Edits to a minibinder against a MoaD/ThiS family protein

The target was a MoaD/ThiS family protein from Candidatus Bathyarchaeota.

Target sequence: MKMTISVKLVGAFRHFSGTEELELDSKVPTSVDALINELVKKVPEIEQSLIDRQLENPRPNALILVNGIEIGVLDGMETKIKDGDEIVLVPVVHGG

Starting binder sequence: SQARIEELAREIRRLARKLAKAKTRKDQIYYLRQILKVLKQLQPELSGKPSDVRFLARSVINYVEEIINDGQPFPPDTMKKLLESLASIAAQ

Structure prediction before any mutation:
């Protein structure tokens, strides 16, 4: 039995990954942070656009929606992910 | 049409800046309602765009509706960034 998490990639994330949607299903990610780590392993091409180098605590350079709700309203990177959740990764257009 | 998409994208950016500067929740909701109107005009213009763009537009519309109708909290600066990302991606 596997847990299925739908990850939607838009904009630059779609461009570099070559896909607009992925399913992560080999292992249950327990948090958004764990999901991001699994995603980078599966699709290394997005790492440089997703991970802001030079940060002491690496945070995604992305807006992250869990079932349509931005994680800053939830528990941030510690937001729990369940079977069937839909995650949308939106690139941050203005870093400055 | 692309020209129409670009026009609506500029309006979204304009309203997003006003939203971020709003000092009361009443003004924030006022600008979100204006943003929702523009988003609903934008959505049908995206029918020829890739599905990631259409999905993002739908997701943002739903999020704004949750804030307006159900009092969902939102960080205004994060909402501005989300709207700016949608506008940029849609206009590409």
């Amino acid at each position: 039995m596997k847990m299925t998490i739908s990850v939607k990639l838009v904009g630059a994330f779609r461009h570099f990954s070559g896909t607009e949607e992925l399913e992560l299903d080999s292992k249950v990610p327990t948090s958004v942070d764990a999901l991001i780590n699994e995603l980078v392993k599966k699709v290394p091409e997005i790492e440089q656009s997703l991970i802001d180098r030079q940060l002491e605590n690496p945070r995604p350079n992305a807006l992250i929606l869990v079932n349509g709700i931005e994680i800053g309203v939830l528990d941030g990177m510690e937001t729990k992910i369940k079977d069937g959740d839909e995650i949308v990764l939106v690139p941050v257009v203005h870093g400055g | 049409s692309q020209a129409r998409i670009e026009e609506l994208a500029r309006e979204i950016r304009r309203l997003a800046r006003k939203l971020a500067k709003a000092k009361t929740r009443k003004d924030q909701i006022y600008y979100l309602r204006q943003i929702l109107k523009v988003l609903k005009q934008l959505q049908p213009e995206l029918s020829g765009k890739p599905s990631d763009v259409r999905f993002l537009a739908r997701s943002v519309i739903n999020y704004v509706e949750e804030i307006i109708n159900d009092g969902q909290p939102f960080p205004p600066d994060t909402m501005k960034k989300l709207l700016e990302s949608l506008a940029s991606i849609a206009a590409q």

All structures and binding effects described here were predicted by computation, and none was measured.

1. E66K vs. the starting design: stronger predicted binding. Binder position 66, on helix 3, made no lasting contact with the target as either glutamate or lysine, and the binder's L56 lost its contact with target V10. The contacts therefore did not explain the gain, although reversing a charge can have effects at a distance. This candidate became the running best.

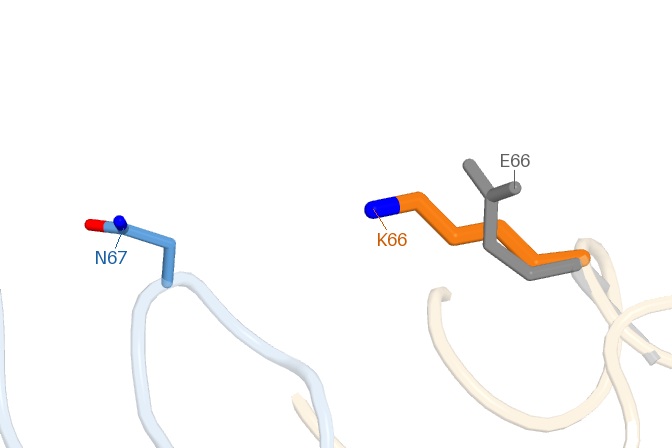
Close-up of E66K near target N67, with the old side chain in gray, the new one in orange and the target's residues in blue. Dashes in these pictures mark polar contacts in a single prediction; the discussion ignores those that don't recur across predictions.

2. Introducing S85W into the binder sharply decreased its predicted affinity for the target. The serine, on helix 4, had formed a hydrogen bond to the backbone of target P91. The tryptophan candidate could not be modelled in a reliable position, so its contacts were unknown. A plausible reading was that a large ring could not fit where a small hydroxyl had approached the target's main chain. S85 stayed.

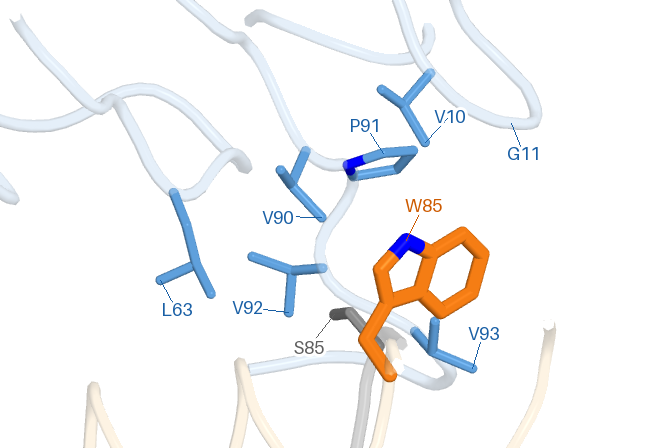
Close-up of S85W with target V10, G11, L63 and V90 through V93.

3. On this prediction, D52E would make binding weaker. The aspartate, on helix 3, lay against target V10 and R14, formed a salt bridge with R14 and hydrogen-bonded to the backbone of target G11. Its own backbone bonded to target E20, despite their like charges. Glutamate kept the salt bridge but lost both hydrogen bonds, and the binder's S51 lost its bond to E20 too. Since the charge was unchanged, the extra methylene group had probably disturbed the geometry. The edit was dropped.

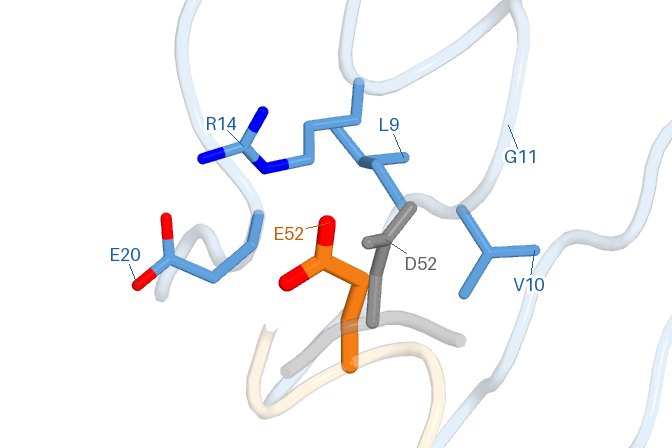
Close-up of D52E with target V10, G11, R14 and E20.

4. The E84Q candidate showed essentially unchanged binding to the target in the prediction. Glutamate and glutamine alike only grazed target V93 from helix 4, so the negative charge appeared to contribute little. The binder's L56 regained its contact with target V10 without evident benefit. The running best still carried E66K alone.

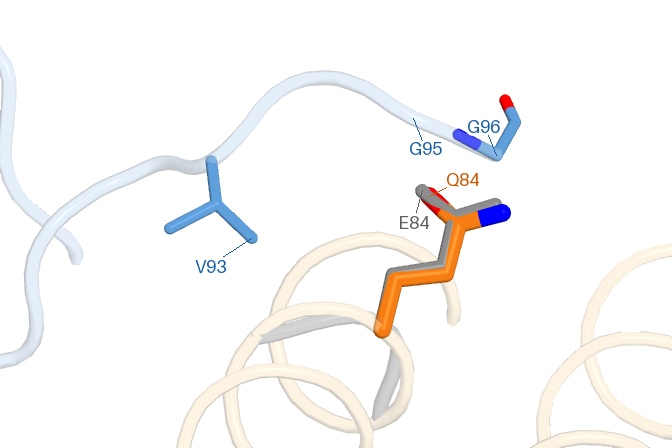
Close-up of E84Q with target V93, G95 and G96.

5. R17H vs. the running best: equivalent in computed binding. This position lay on helix 1, where neither the long, positive arginine nor the shorter histidine held a steady contact with the target. There seemed to be no interaction for the edit to disturb, and it was not carried forward.

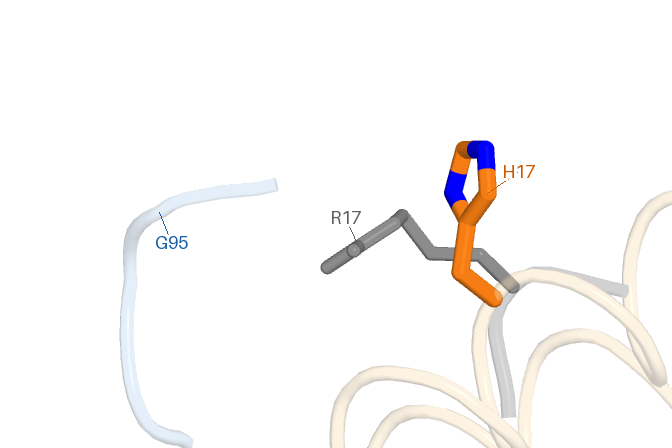
Close-up of R17H with target G95.

6. Introducing E84K into the binder left its modelled affinity about the same. Where glutamate had only brushed target V93, lysine rested against target G96 and hydrogen-bonded to its backbone. The binder's F55 and L56 both gained contact with target V10, while F55 lost target E86 and V88. These changes may have offset one another, or a bond to the target's last residue, likely a mobile one, may have been worth little. E84 was retained.

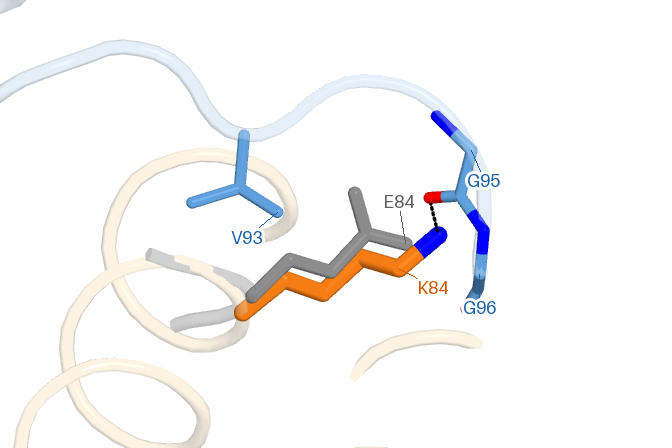
Close-up of E84K with target V93, G95 and G96.

7. On this prediction, R13L would make binding no different to speak of. The arginine, on helix 1, had made glancing contact with target G95 and G96, and leucine made none that persisted. Elsewhere, the binder's L56 met target V10 and its K66 met target I69. The result again suggested that the target's terminal glycines offered little to hold, and the edit was set aside.

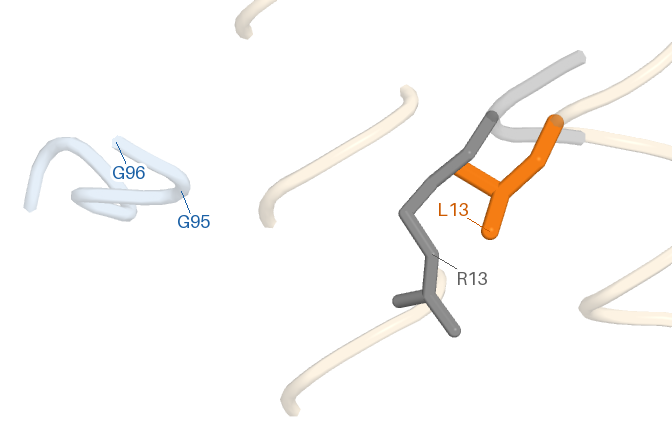
Close-up of R13L with target G95 and G96.

8. The T78N candidate showed improved predicted binding to the target. Threonine, on helix 4, had simply rested against target E70. Asparagine kept that contact, added a hydrogen bond to E70 and reached target L63. The binder's Y63 also gained a hydrogen bond to the backbone of E70, and its L56 regained target V10. The amide, reaching farther than threonine's hydroxyl, probably helped the two binder helices hold the E70 loop together. The running best became E66K+T78N.

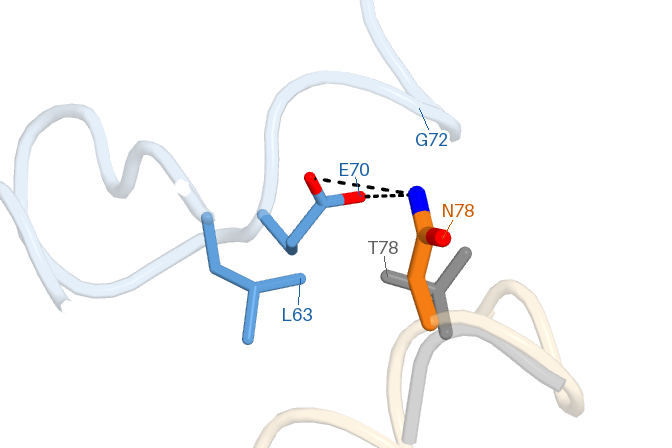
Close-up of T78N with target L63, E70 and G72.

9. L56V vs. the running best: weaker, as modelled. From helix 3, leucine had spanned target V10 and V90, both hydrophobic residues on strands. Valine touched only V10. It was also nonpolar but one carbon shorter, so the likely cost was the lost reach to V90. The binder kept L56.

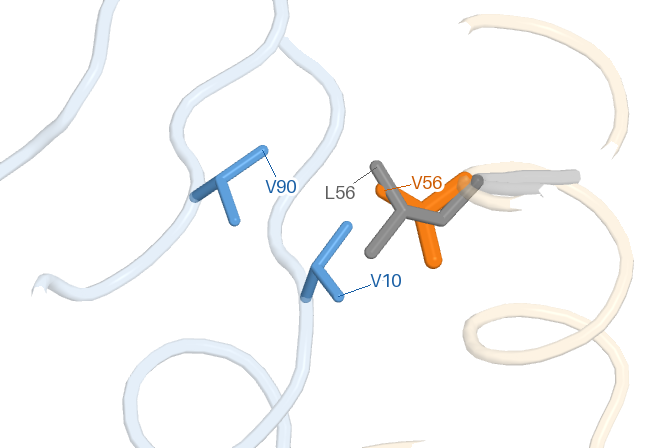
Close-up of L56V with target V10 and V90.

10. Introducing R17S into the binder left its predicted affinity for the target essentially unchanged. Serine, like the arginine it replaced, had no stable partner on the target. Taken with the histidine candidate, this suggested that neither size nor charge mattered much for binding at this helix 1 position. The running best stayed as it was.

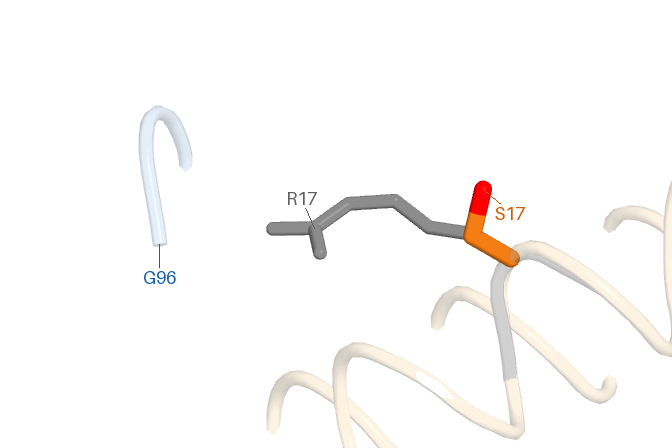
Close-up of R17S with target G96.

11. N78S was predicted to make binding weaker. Serine still hydrogen-bonded to target E70, but it lacked asparagine's close packing against target L63 and E70, and the binder's Y63 lost its bond to the E70 backbone. A hydrogen bond from position 78 was apparently not enough by itself: the side chain also seemed to need the length to sit against the loop. N78 remained.

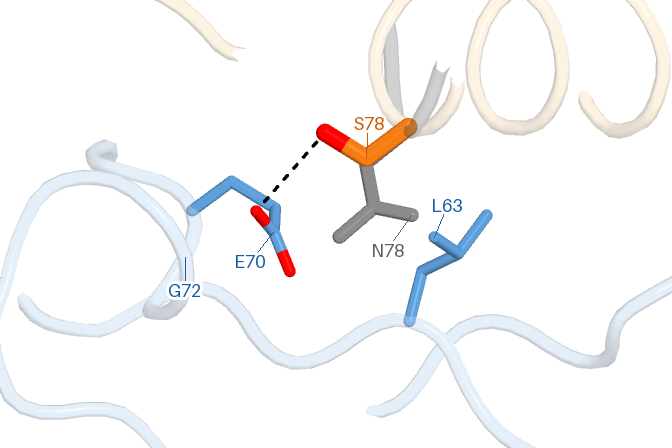
Close-up of N78S with target L63, E70 and G72.

12. The S85T candidate showed reduced binding in the model. Threonine preserved serine's hydrogen bond to the backbone of target P91 and added contact with target V90, while the binder's K66 gained a bond to the backbone of target N67. However, the binder's Y63 lost its bond to target E70, its K81 left target L63 and its S88 left target V93. The added methyl group may have nudged the binder out of position, which agreed with the tryptophan result in suggesting a tight space. Serine was kept.

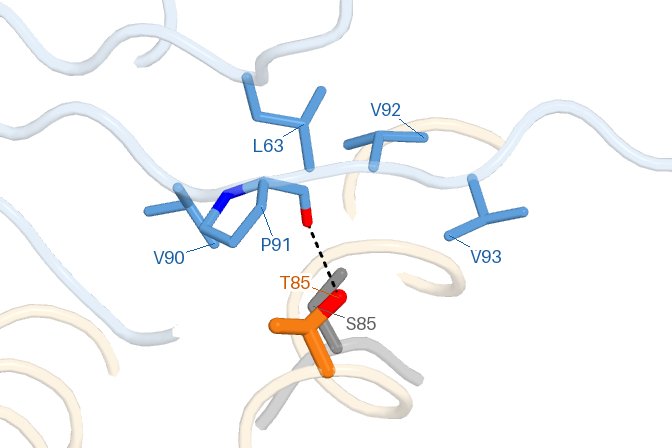
Close-up of S85T with target L63 and V90 through V93.

13. N78V vs. the running best: weaker predicted binding. Valine still leaned on target E70, but its side chain could not form a hydrogen bond and did not reach target L63. The bond from the binder's Y63 to the E70 backbone disappeared as well. Of the residues tried here, only asparagine both packed against E70 and bonded to it, a likely reason for its advantage. It stayed in the running best.

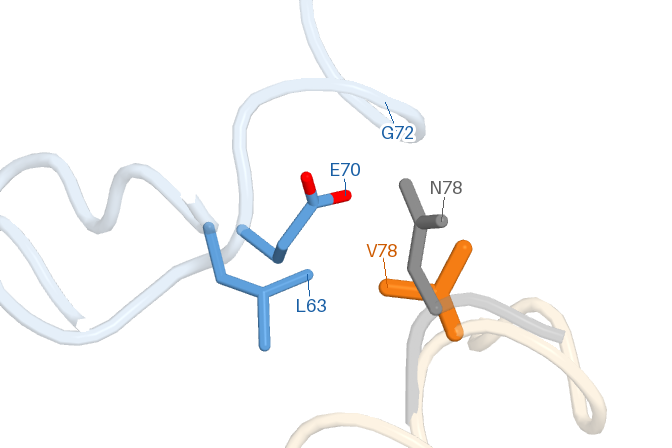
Close-up of N78V with target L63, E70 and G72.

14. Introducing L82F into the binder greatly decreased its computed affinity. Leucine, on helix 4, had nestled against target L63 and V90. Phenylalanine kept L63 but exchanged V90 for target L65, and the binder's Y63 lost both its contact with target I69 and its bond to the backbone of target E70. Both side chains were hydrophobic, so shape was the probable cause, with the rigid ring fitting poorly and unsettling the neighbouring contacts. The edit was discarded.

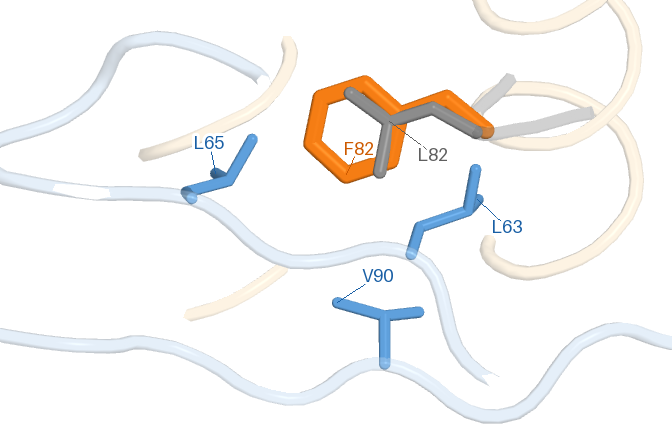
Close-up of L82F with target L63, L65 and V90.

15. On this prediction, K81W would make binding weaker. Lysine and tryptophan both lay against target L63 from helix 4, so the larger side chain found no new partner. The binder's L56 lost target V10, but that contact had come and gone before without tracking the outcome. The contacts thus gave no clear explanation. K81 was retained.

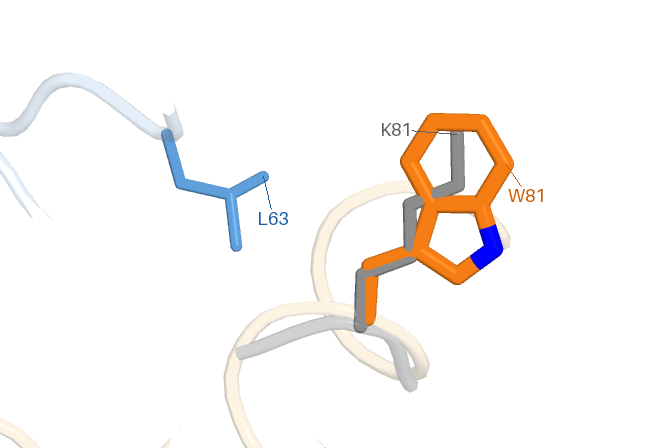
Close-up of K81W with target L63.

16. The P75K candidate showed improved binding to the target in the prediction. In the binder loop before helix 4, lysine touched the same target residues as proline had, G72 and V73. The differences lay nearby: the binder's P73 gained contact with target V73, and its N78 lost target L63. Proline restricts the backbone, so replacing it may have let the loop settle better against the target, though the added charge could also have contributed. The running best became E66K+P75K+T78N.

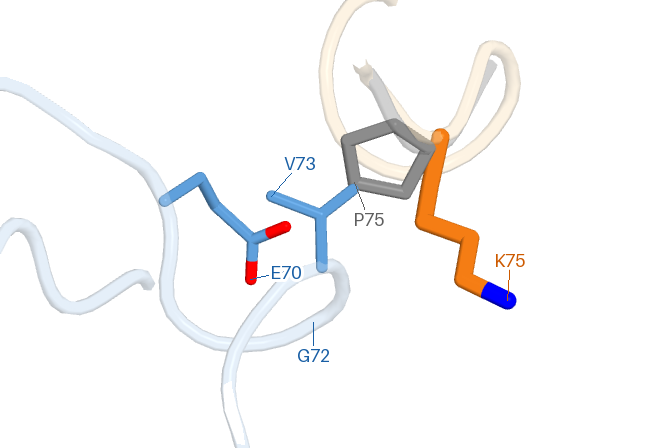
Close-up of P75K with target E70, G72 and V73.

17. D52M vs. the running best: far weaker in computed binding. Methionine lay against target K8, V10 and E20, but it gave up aspartate's salt bridge with target R14 and the hydrogen bonds to target G11 and E20. A long nonpolar side chain seemed poorly suited to this largely polar patch, and removing the like charge beside E20 evidently did not compensate. D52 stayed.

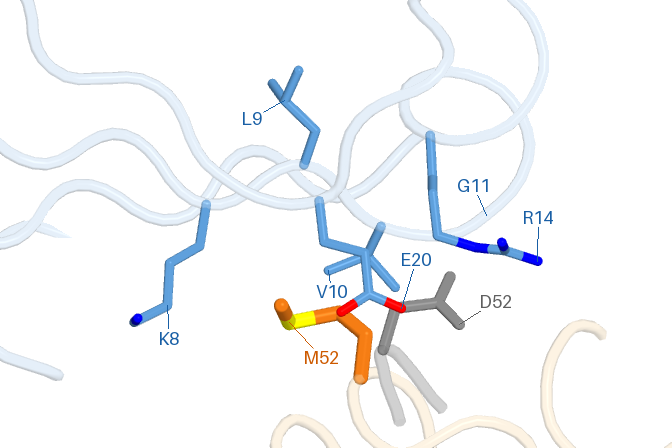
Close-up of D52M with target K8, V10, G11, R14 and E20.

18. Introducing S88N into the binder left its expected affinity about where it had been. Serine and asparagine each rested against target V93 from helix 4, and no other contact changed. Unlike binder position 85, a turn away on the same helix, this site appeared to have room for a somewhat larger polar residue. The edit was not taken forward.

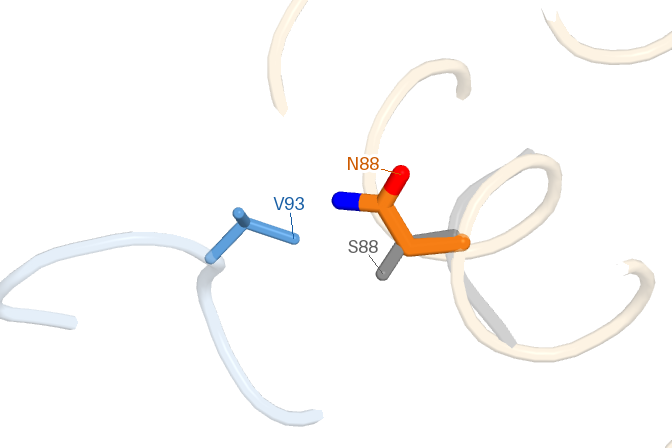
Close-up of S88N with target V93.

19. D52S was predicted to make binding weaker. Serine touched target E20 and kept the backbone hydrogen bond to it, but lost aspartate's interactions with target V10, G11 and R14. The binder's P50 met target R14, its S51 gained a backbone bond to E20 and its F55 met target E86, while its Y63 lost the bond to target E70. The retained bond and the new contacts may explain why serine cost less than methionine had. The edit was dropped.

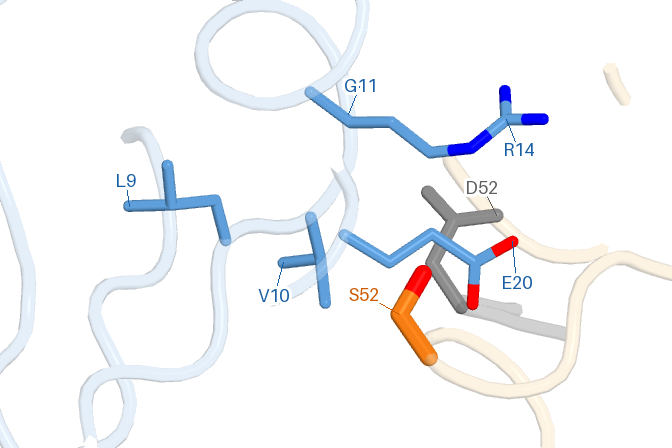
Close-up of D52S with target V10, G11, R14 and E20.

The best design overall was E66K+P75K+T78N. It was predicted to bind far more strongly than the starting design, and its interface was modelled with confidence.

Final binder sequence: SQARIEELAREIRRLARKLAKAKTRKDQIYYLRQILKVLKQLQPELSGKPSDVRFLARSVINYVEKIINDGQPFKPDNMKKLLESLASIAAQ

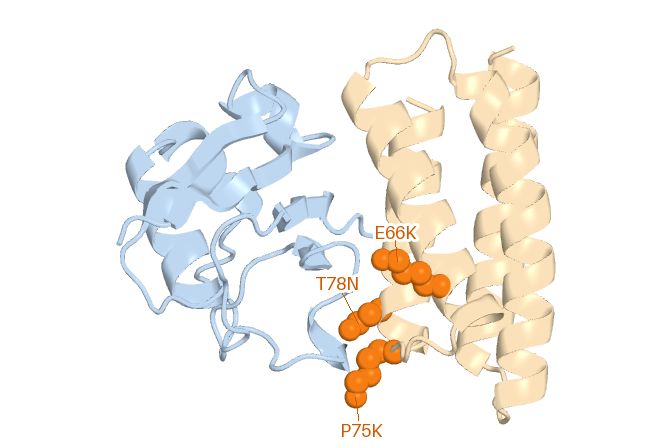
The whole final complex, with the target in pale blue, the binder in pale orange and the side chains changed by E66K+P75K+T78N as orange spheres.

The predictions favored a binder that covered the target's hydrophobic strands with closely fitted aliphatic side chains. Leucine at binder position 56 reached target V90, and leucine at 82 spanned target L63 and V90. Binder F55, against target K8 and V88, and binder I89, against target G11 and P91, extended this surface, although neither was varied.

Around that patch, the predictions favored polar residues of particular lengths. These were aspartate at binder position 52 for target R14 and the G11 backbone, serine at 85 for the backbone of target P91, and asparagine at 78, alongside binder Y63, for target E70. Lysine was preferred to glutamate at binder position 66, to proline at 75 and to tryptophan at 81, for less certain reasons. The edits tried at binder positions 13, 17, 84 and 88 made little difference.

On these predictions, the main things to avoid in the binder were aromatic bulk at 82 or 85 and a long nonpolar side chain at 52. Even the conservative edits D52E, L56V and S85T lowered modelled affinity, suggesting that these positions needed a matching size and shape as well as suitable chemistry.